# Side-chain replacements in a minibinder for a PepSY domain protein

The target is a PepSY domain-containing protein from Rhodospirillales.

Target sequence: MHRRLLLAGLMLALPARAQPLLPLPEAVRRVEARYLGRMIEAEVVPGRYHEMTPVVYELRWLTPRGDVLRIRVSAVDGALLDVNGQGMLEARRP

Starting minibinder: MVLEEAIEFLEKLISSKEDTIPISELLGLLWFLFQIMTEYPKYRFIIEEKFKELFKLIKKAVEKGEKEVKVSKKLLEEVKNNVEKVLEKVESQ

Modelled complex:
């Protein structure tokens, strides 16, 4: 057994032991890196099974055009799980 | 095996002298339960109500900016018992 396997287990990704929660400001920064606009509301909600995370930040995102998107971000690793709403393509950063 | 790992994790939480656990440990427990419900959808009904109970605790803690959560040993024992029930059903197959 290589020590890398033991360290991977201790990092809690594979056995799902203690896991740091991604802070909401970091989740917001991840969305800002991909989409123009700003967060106007956030809620902590359970993940859907296909999202492969137990905890999700569900954001209301105001675009420069005035559209409100719904964006779901994993509270575990910051993955952008879903972006919905009119104007989502126009709000995307190049 | 995720079922046996979850039971071991729960045993450690139950054996702790502290009344609270760090948010990271509660998230880890939610991860175990989520994985169990995903891998064993036939037995999800055994786990899902306790998952919801624990989720309410982490939601409240995150909304209040708290780093630790009070989780009763009774609740942790109930969760462990339910995971053991799933293990028994899986092993009987």
């Amino acid at each position: 057994m290589h020590r890398r396997l033991l360290l991977a287990g201790l990092m809690l990704a594979l056995p799902a032991r203690a896991q740091p929660l991604l802070p909401l400001p970091e989740a917001v920064r991840r969305v800002e890196a991909r989409y123009l606009g700003r967060m106007i509301e956030a809620e902590v909600v359970p993940g859907r099974y296909h999202e492969m995370t137990p905890v999700v930040y569900e954001l209301r995102w105001l675009t420069p055009r005035g559209d409100v998107l719904r964006i779901r971000v994993s509270a575990v690793d910051g993955a952008l799980l879903d972006v919905n709403g009119q104007g989502m393509l126009e709000a995307r950063r190049p | 095996m995720v079922l046996e790992e979850a039971i071991e994790f729960l045993e450690k939480l139950i054996s702790s002298k502290e009344d609270t656990i760090p948010i990271s440990e509660l998230l880890g427990l939610l991860w175990f339960l989520f994985q169990i419900m995903t891998e064993y959808p036939k037995y999800r009904f055994i786990i899902e109500e306790k998952f919801k109970e624990l989720f309410k605790l982490i939601k409240k803690a995150v909304e209040k900016g708290e780093k630790e959560v009070k989780v009763s040993k009774k609740l942790l024992e109930e969760v462990k018992n339910n995971v053991e029930k799933v293990l028994e059903k899986v092993e009987s197959q």

None of these binders was made or assayed, so every structure and every effect on binding is a prediction.

1. Changing the binder's R to A at position 44 is predicted to destabilize the complex. The arginine, on helix 3, lies against the target's Y49, which alanine hardly reaches. Losing that cover for the ring is the likely cost, and the starting design remains the running best.

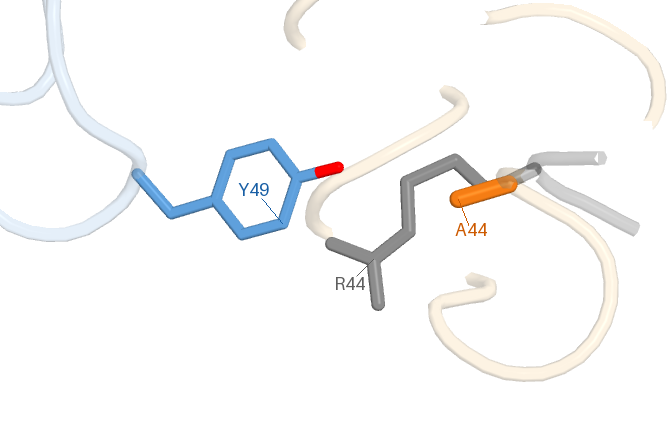
R to A at position 44 beside target Y49, with the old side chain gray, the new one orange and target residues blue. Here and below, any dashes link polar atoms that lie close in one sampled model; the text counts only contacts that most of the models share.

2. With F to M at position 55, also on helix 3, computed binding goes down sharply. Phenylalanine rests on the target's V44, V45, P46 and V55; methionine misses V44, and binder K59 loses its hydrogen bond to that residue's backbone. A flexible chain seems a poor substitute for a flat ring here, so F55 stays.

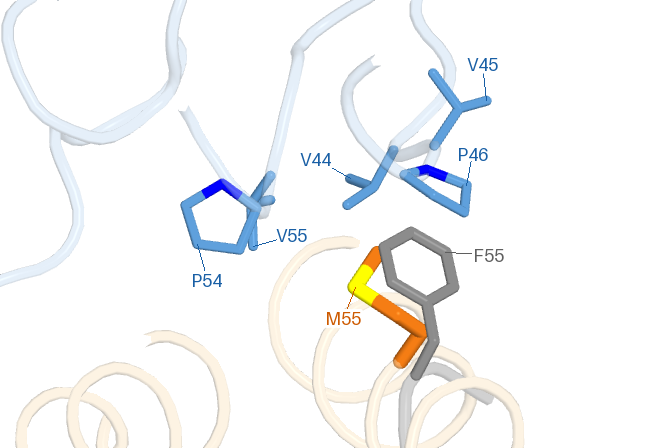
F to M at position 55, with target V44, V45, P46, P54 and V55.

3. The replacement of I to V at position 23, on helix 2, leaves predicted affinity about the same. Both side chains meet the target's L21, so the extra carbon appears dispensable. The running best keeps I23.

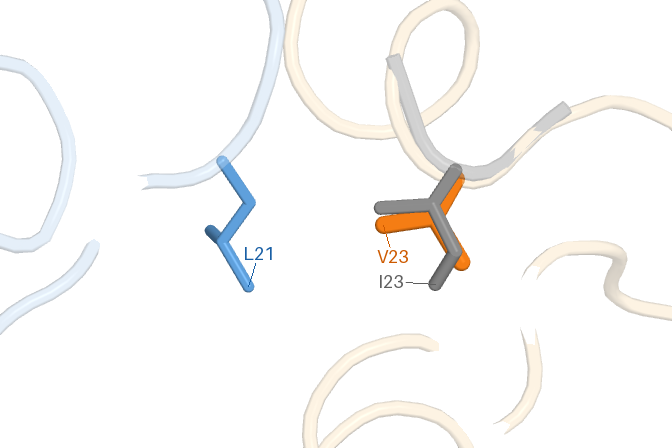
I to V at position 23, next to target L21.

4. The next step, F to H at position 34 on helix 2, is predicted to stabilize the complex. Phenylalanine lies along the target loop from R48 to P54 without any hydrogen bond. Histidine keeps the contacts with Y49, M52, T53 and P54 and hydrogen-bonds to the backbone of G47, R48 and T53. A polar ring probably suits the loop's exposed peptide groups, and H34 is carried forward.

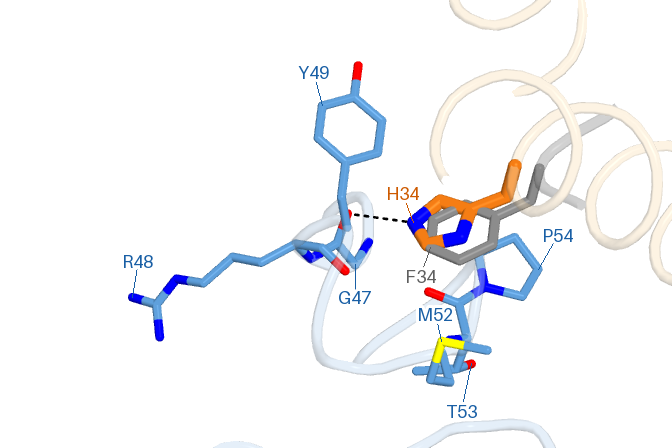
F to H at position 34, among target G47, R48, Y49, M52, T53 and P54.

5. Predicted affinity is higher with T to A at position 38. Threonine, on helix 2, only grazes the target's Y49 and M52, whereas alanine settles against Y49. Binder I58 also reaches target V55, although H34 gives up M52 and its bond to R48. Removing a hydroxyl beside the tyrosine ring may be what helps. A38 joins the running best.

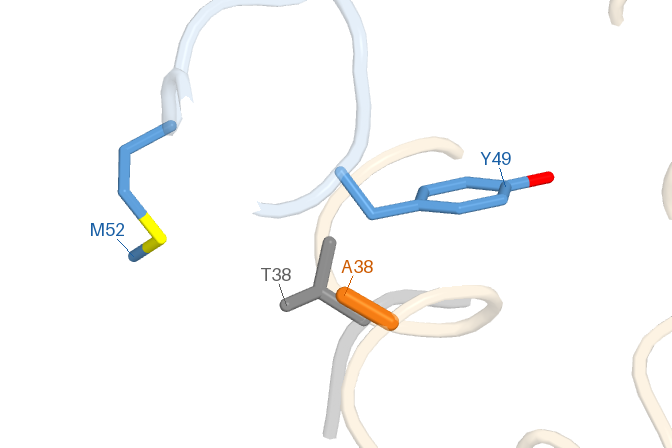
T to A at position 38, with target Y49 and M52.

6. Going from A to I at position 38 makes no real difference in silico. Isoleucine touches the target's Y49 and M52, and binder H34 regains M52, but I58 loses target V55. Since alanine and isoleucine do equally well, nonpolar character seems to matter more here than size. A38 stays.

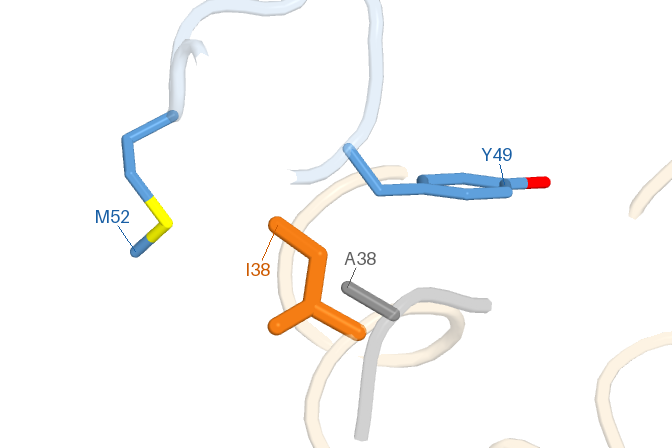
A to I at position 38, with target Y49 and M52.

7. The design with K to V at position 59 is far inferior by the score. From helix 3, lysine forms a salt bridge with the target's E43 and a hydrogen bond to the V44 backbone. Valine still touches V44 but can make neither polar interaction, which probably explains the drop. K59 is retained.

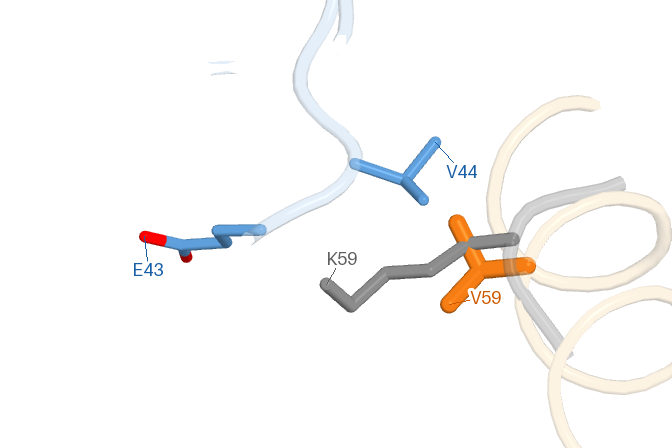
K to V at position 59, facing target E43 and V44.

8. Computed binding is essentially unchanged by F to Y at position 32. The ring, on helix 2, trades the target's A16 for neighbouring R17, and the added hydroxyl finds no hydrogen-bond partner on the target. Either ring appears acceptable, and F32 stays.

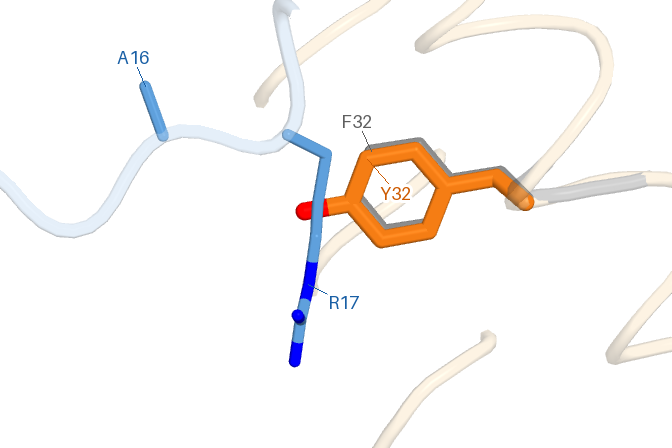
F to Y at position 32, near target A16 and R17.

9. Replacing L to G at position 30, on helix 2, also scores level with the running best. Leucine's contact with the target's P54 nearly vanishes, and binder F51 loses P54 too. New contacts may compensate, including a restored hydrogen bond from binder H34 to the backbone of target R48. Glycine generally weakens helices, but no net cost shows here. L30 is kept.

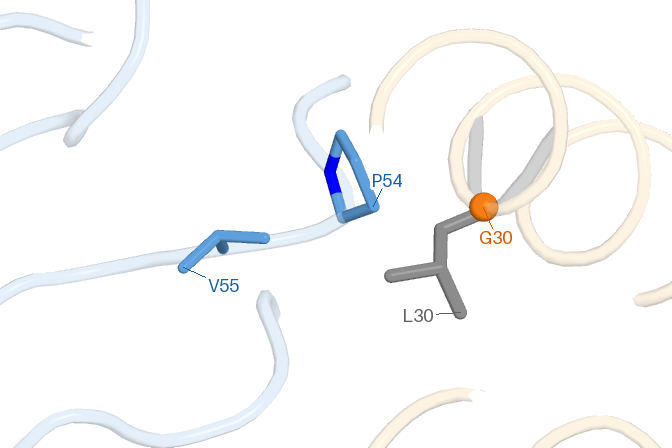
L to G at position 30, with target P54 and V55.

10. With F to W at position 55, the design underperforms badly in silico. The complex cannot be modelled reliably, so there are no new contacts to interpret. The indole may be too large for the site that phenylalanine fills at the target's V44, V45, P46 and V55. Together with the methionine result, this suggests a strict shape requirement, and F55 remains.

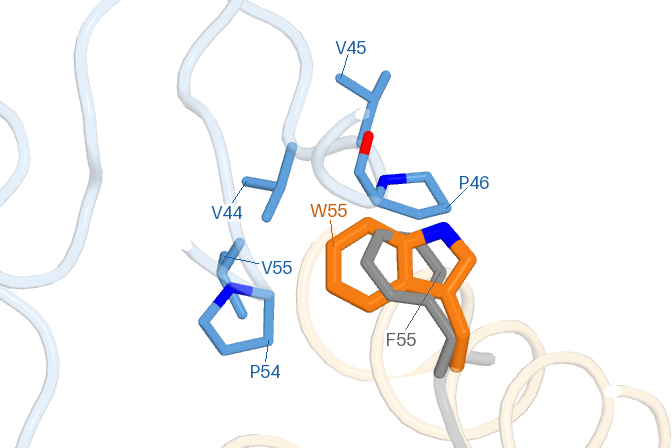
F to W at position 55, with target V44, V45, P46, P54 and V55.

11. Computed binding goes up with W to M at position 31, on helix 2. In the running best, tryptophan touches the target's A16 and P54. Methionine keeps P54, leaves A16 and reaches Q19 and V76, while binder H34 recovers target M52. A slim, flexible chain probably fits between these residues more easily than a rigid indole. M31 is carried forward.

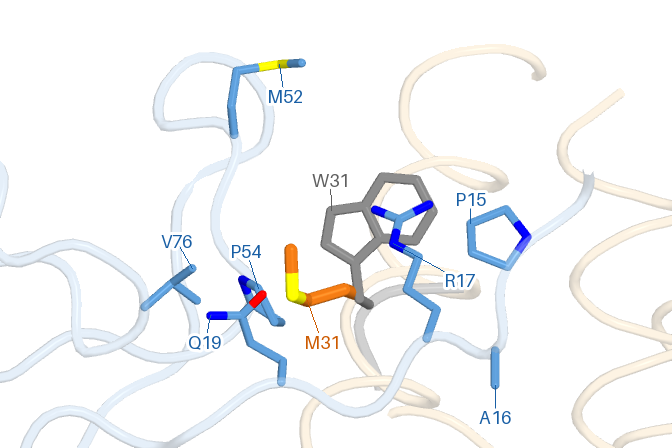
W to M at position 31, amid target P15, A16, R17, Q19, M52, P54 and V76.

12. Predicted affinity holds steady after F to Q at position 9, on helix 1. Glutamine lies against the target's R17 as phenylalanine does, so an aromatic ring seems unnecessary. Binder E8 gains a salt bridge to R17, without any net benefit. F9 stays.

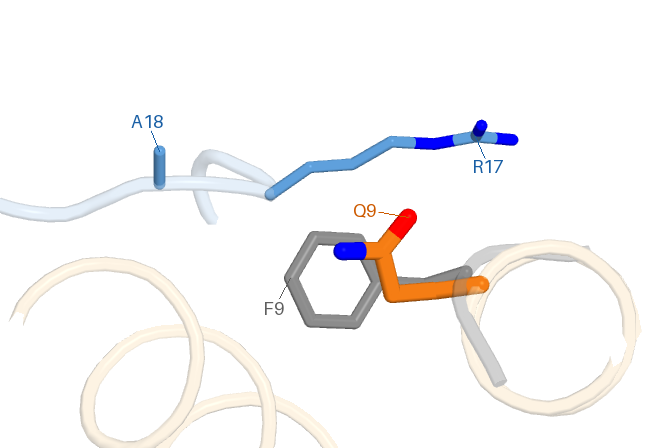
F to Q at position 9, beside target R17 and A18.

13. The step from E to V at position 8 is neutral by the score. Glutamate, on helix 1, only brushes the target's L14, and valine makes no lasting contact. With little apparently at stake, the running best keeps E8.

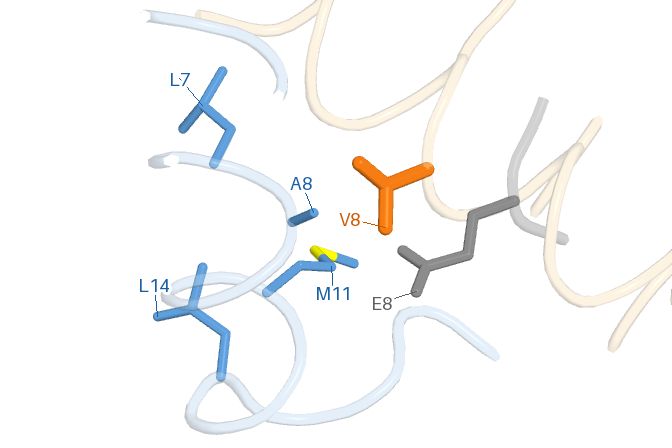
E to V at position 8, with target L7, A8, M11 and L14.

14. Changing V to Y at position 62 is predicted to destabilize the complex severely. Valine, on helix 3, sits against the target's L21 and V44. Tyrosine keeps both and adds Y57, but binder K59 loses its side-chain packing with target V44, and A38 loses target Y49. The larger ring may be levering the binder out of its close fit. V62 is retained.

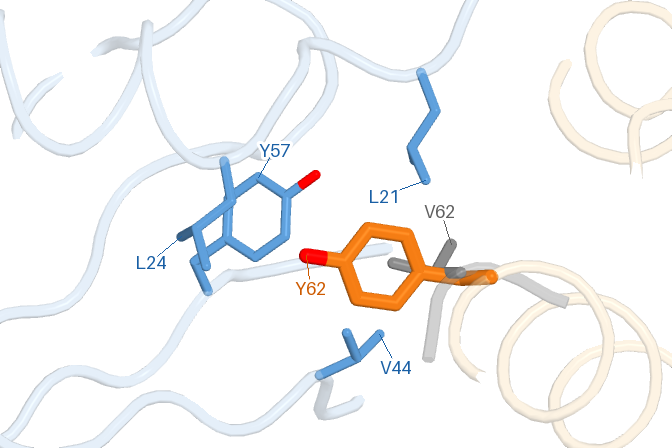
V to Y at position 62, with target L21, L24, V44 and Y57.

15. With E to Q at position 5, computed binding hardly moves. Glutamate is at the limit of contact with the target's R17, and glutamine hydrogen-bonds to it. Such a bond on helix 1 may be worth little because water competes for it. E5 stays.

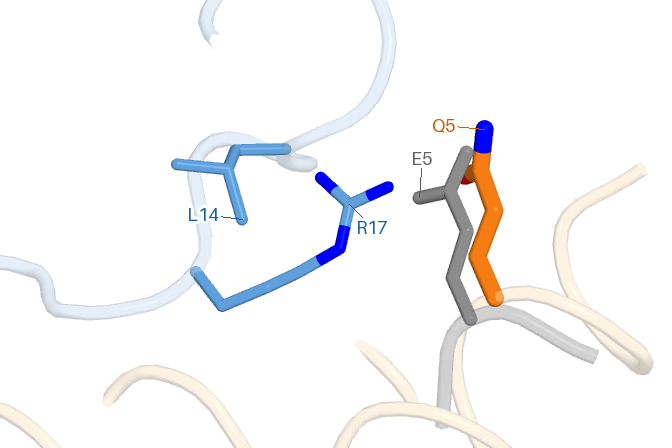
E to Q at position 5, near target L14 and R17.

16. Predicted affinity is much lower with L to W at position 27, on helix 2. Leucine nestles among the target's Q19, L21, V55 and V76. With tryptophan the binder docks differently, and the indole meets L21, L22, P23 and Y57 and hydrogen-bonds to the L21 backbone. The original site presumably has no room for it, so L27 stays.

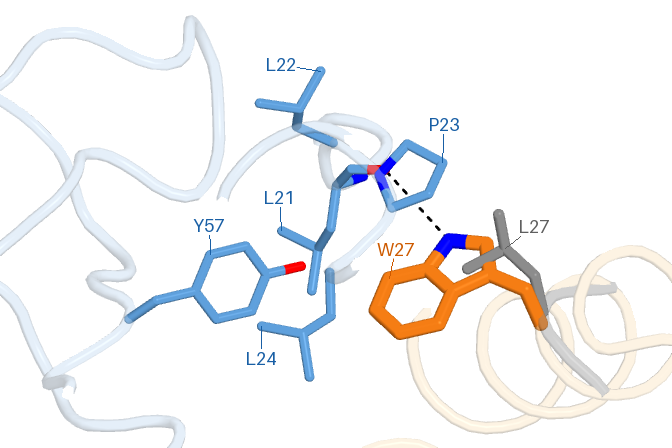
L to W at position 27, with the old binder laid onto the new pose and target L21, L22, P23, L24 and Y57 drawn.

The best design overall comes from step 11 and carries F to H at position 34, T to A at position 38 and W to M at position 31. It far outperforms the starting design in silico, and its interface is modelled with confidence.

Final minibinder: MVLEEAIEFLEKLISSKEDTIPISELLGLLMFLHQIMAEYPKYRFIIEEKFKELFKLIKKAVEKGEKEVKVSKKLLEEVKNNVEKVLEKVESQ

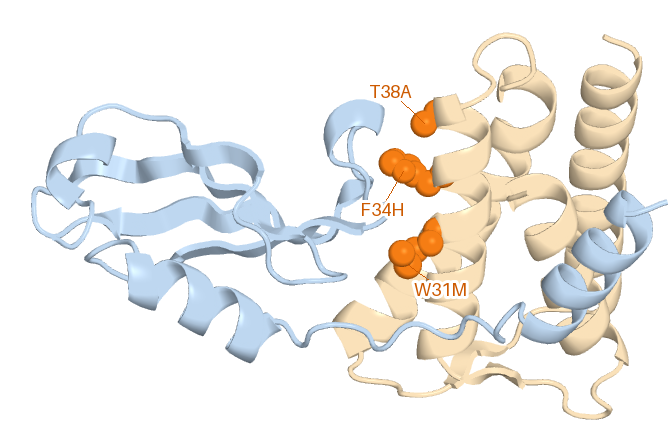
The final complex, with the target pale blue, the binder pale orange and the side chains that differ from the start as orange spheres.

For this target, the predictions favor closely fitted nonpolar side chains on binder helices 2 and 3: leucine at 27 against target L21, V55 and V76, flexible methionine at 31 between Q19, P54 and V76, phenylalanine at 55 over V44 to P46, and compact valine at 62 against L21 and V44. Target Y49 is best met by a long side chain such as arginine at binder position 44 and a nonpolar one at 38.

The favored polar groups are histidine at 34, bonding to the backbone of target G47 and T53, and lysine at 59, engaging target E43 and the V44 backbone. Binder positions 5, 8, 9, 23, 30 and 32 tolerate the replacements tried but gain nothing from them. The predictions argue against bulkier rings at 27, 55 and 62, against giving up the ring at 55, and against shortening R44 or K59.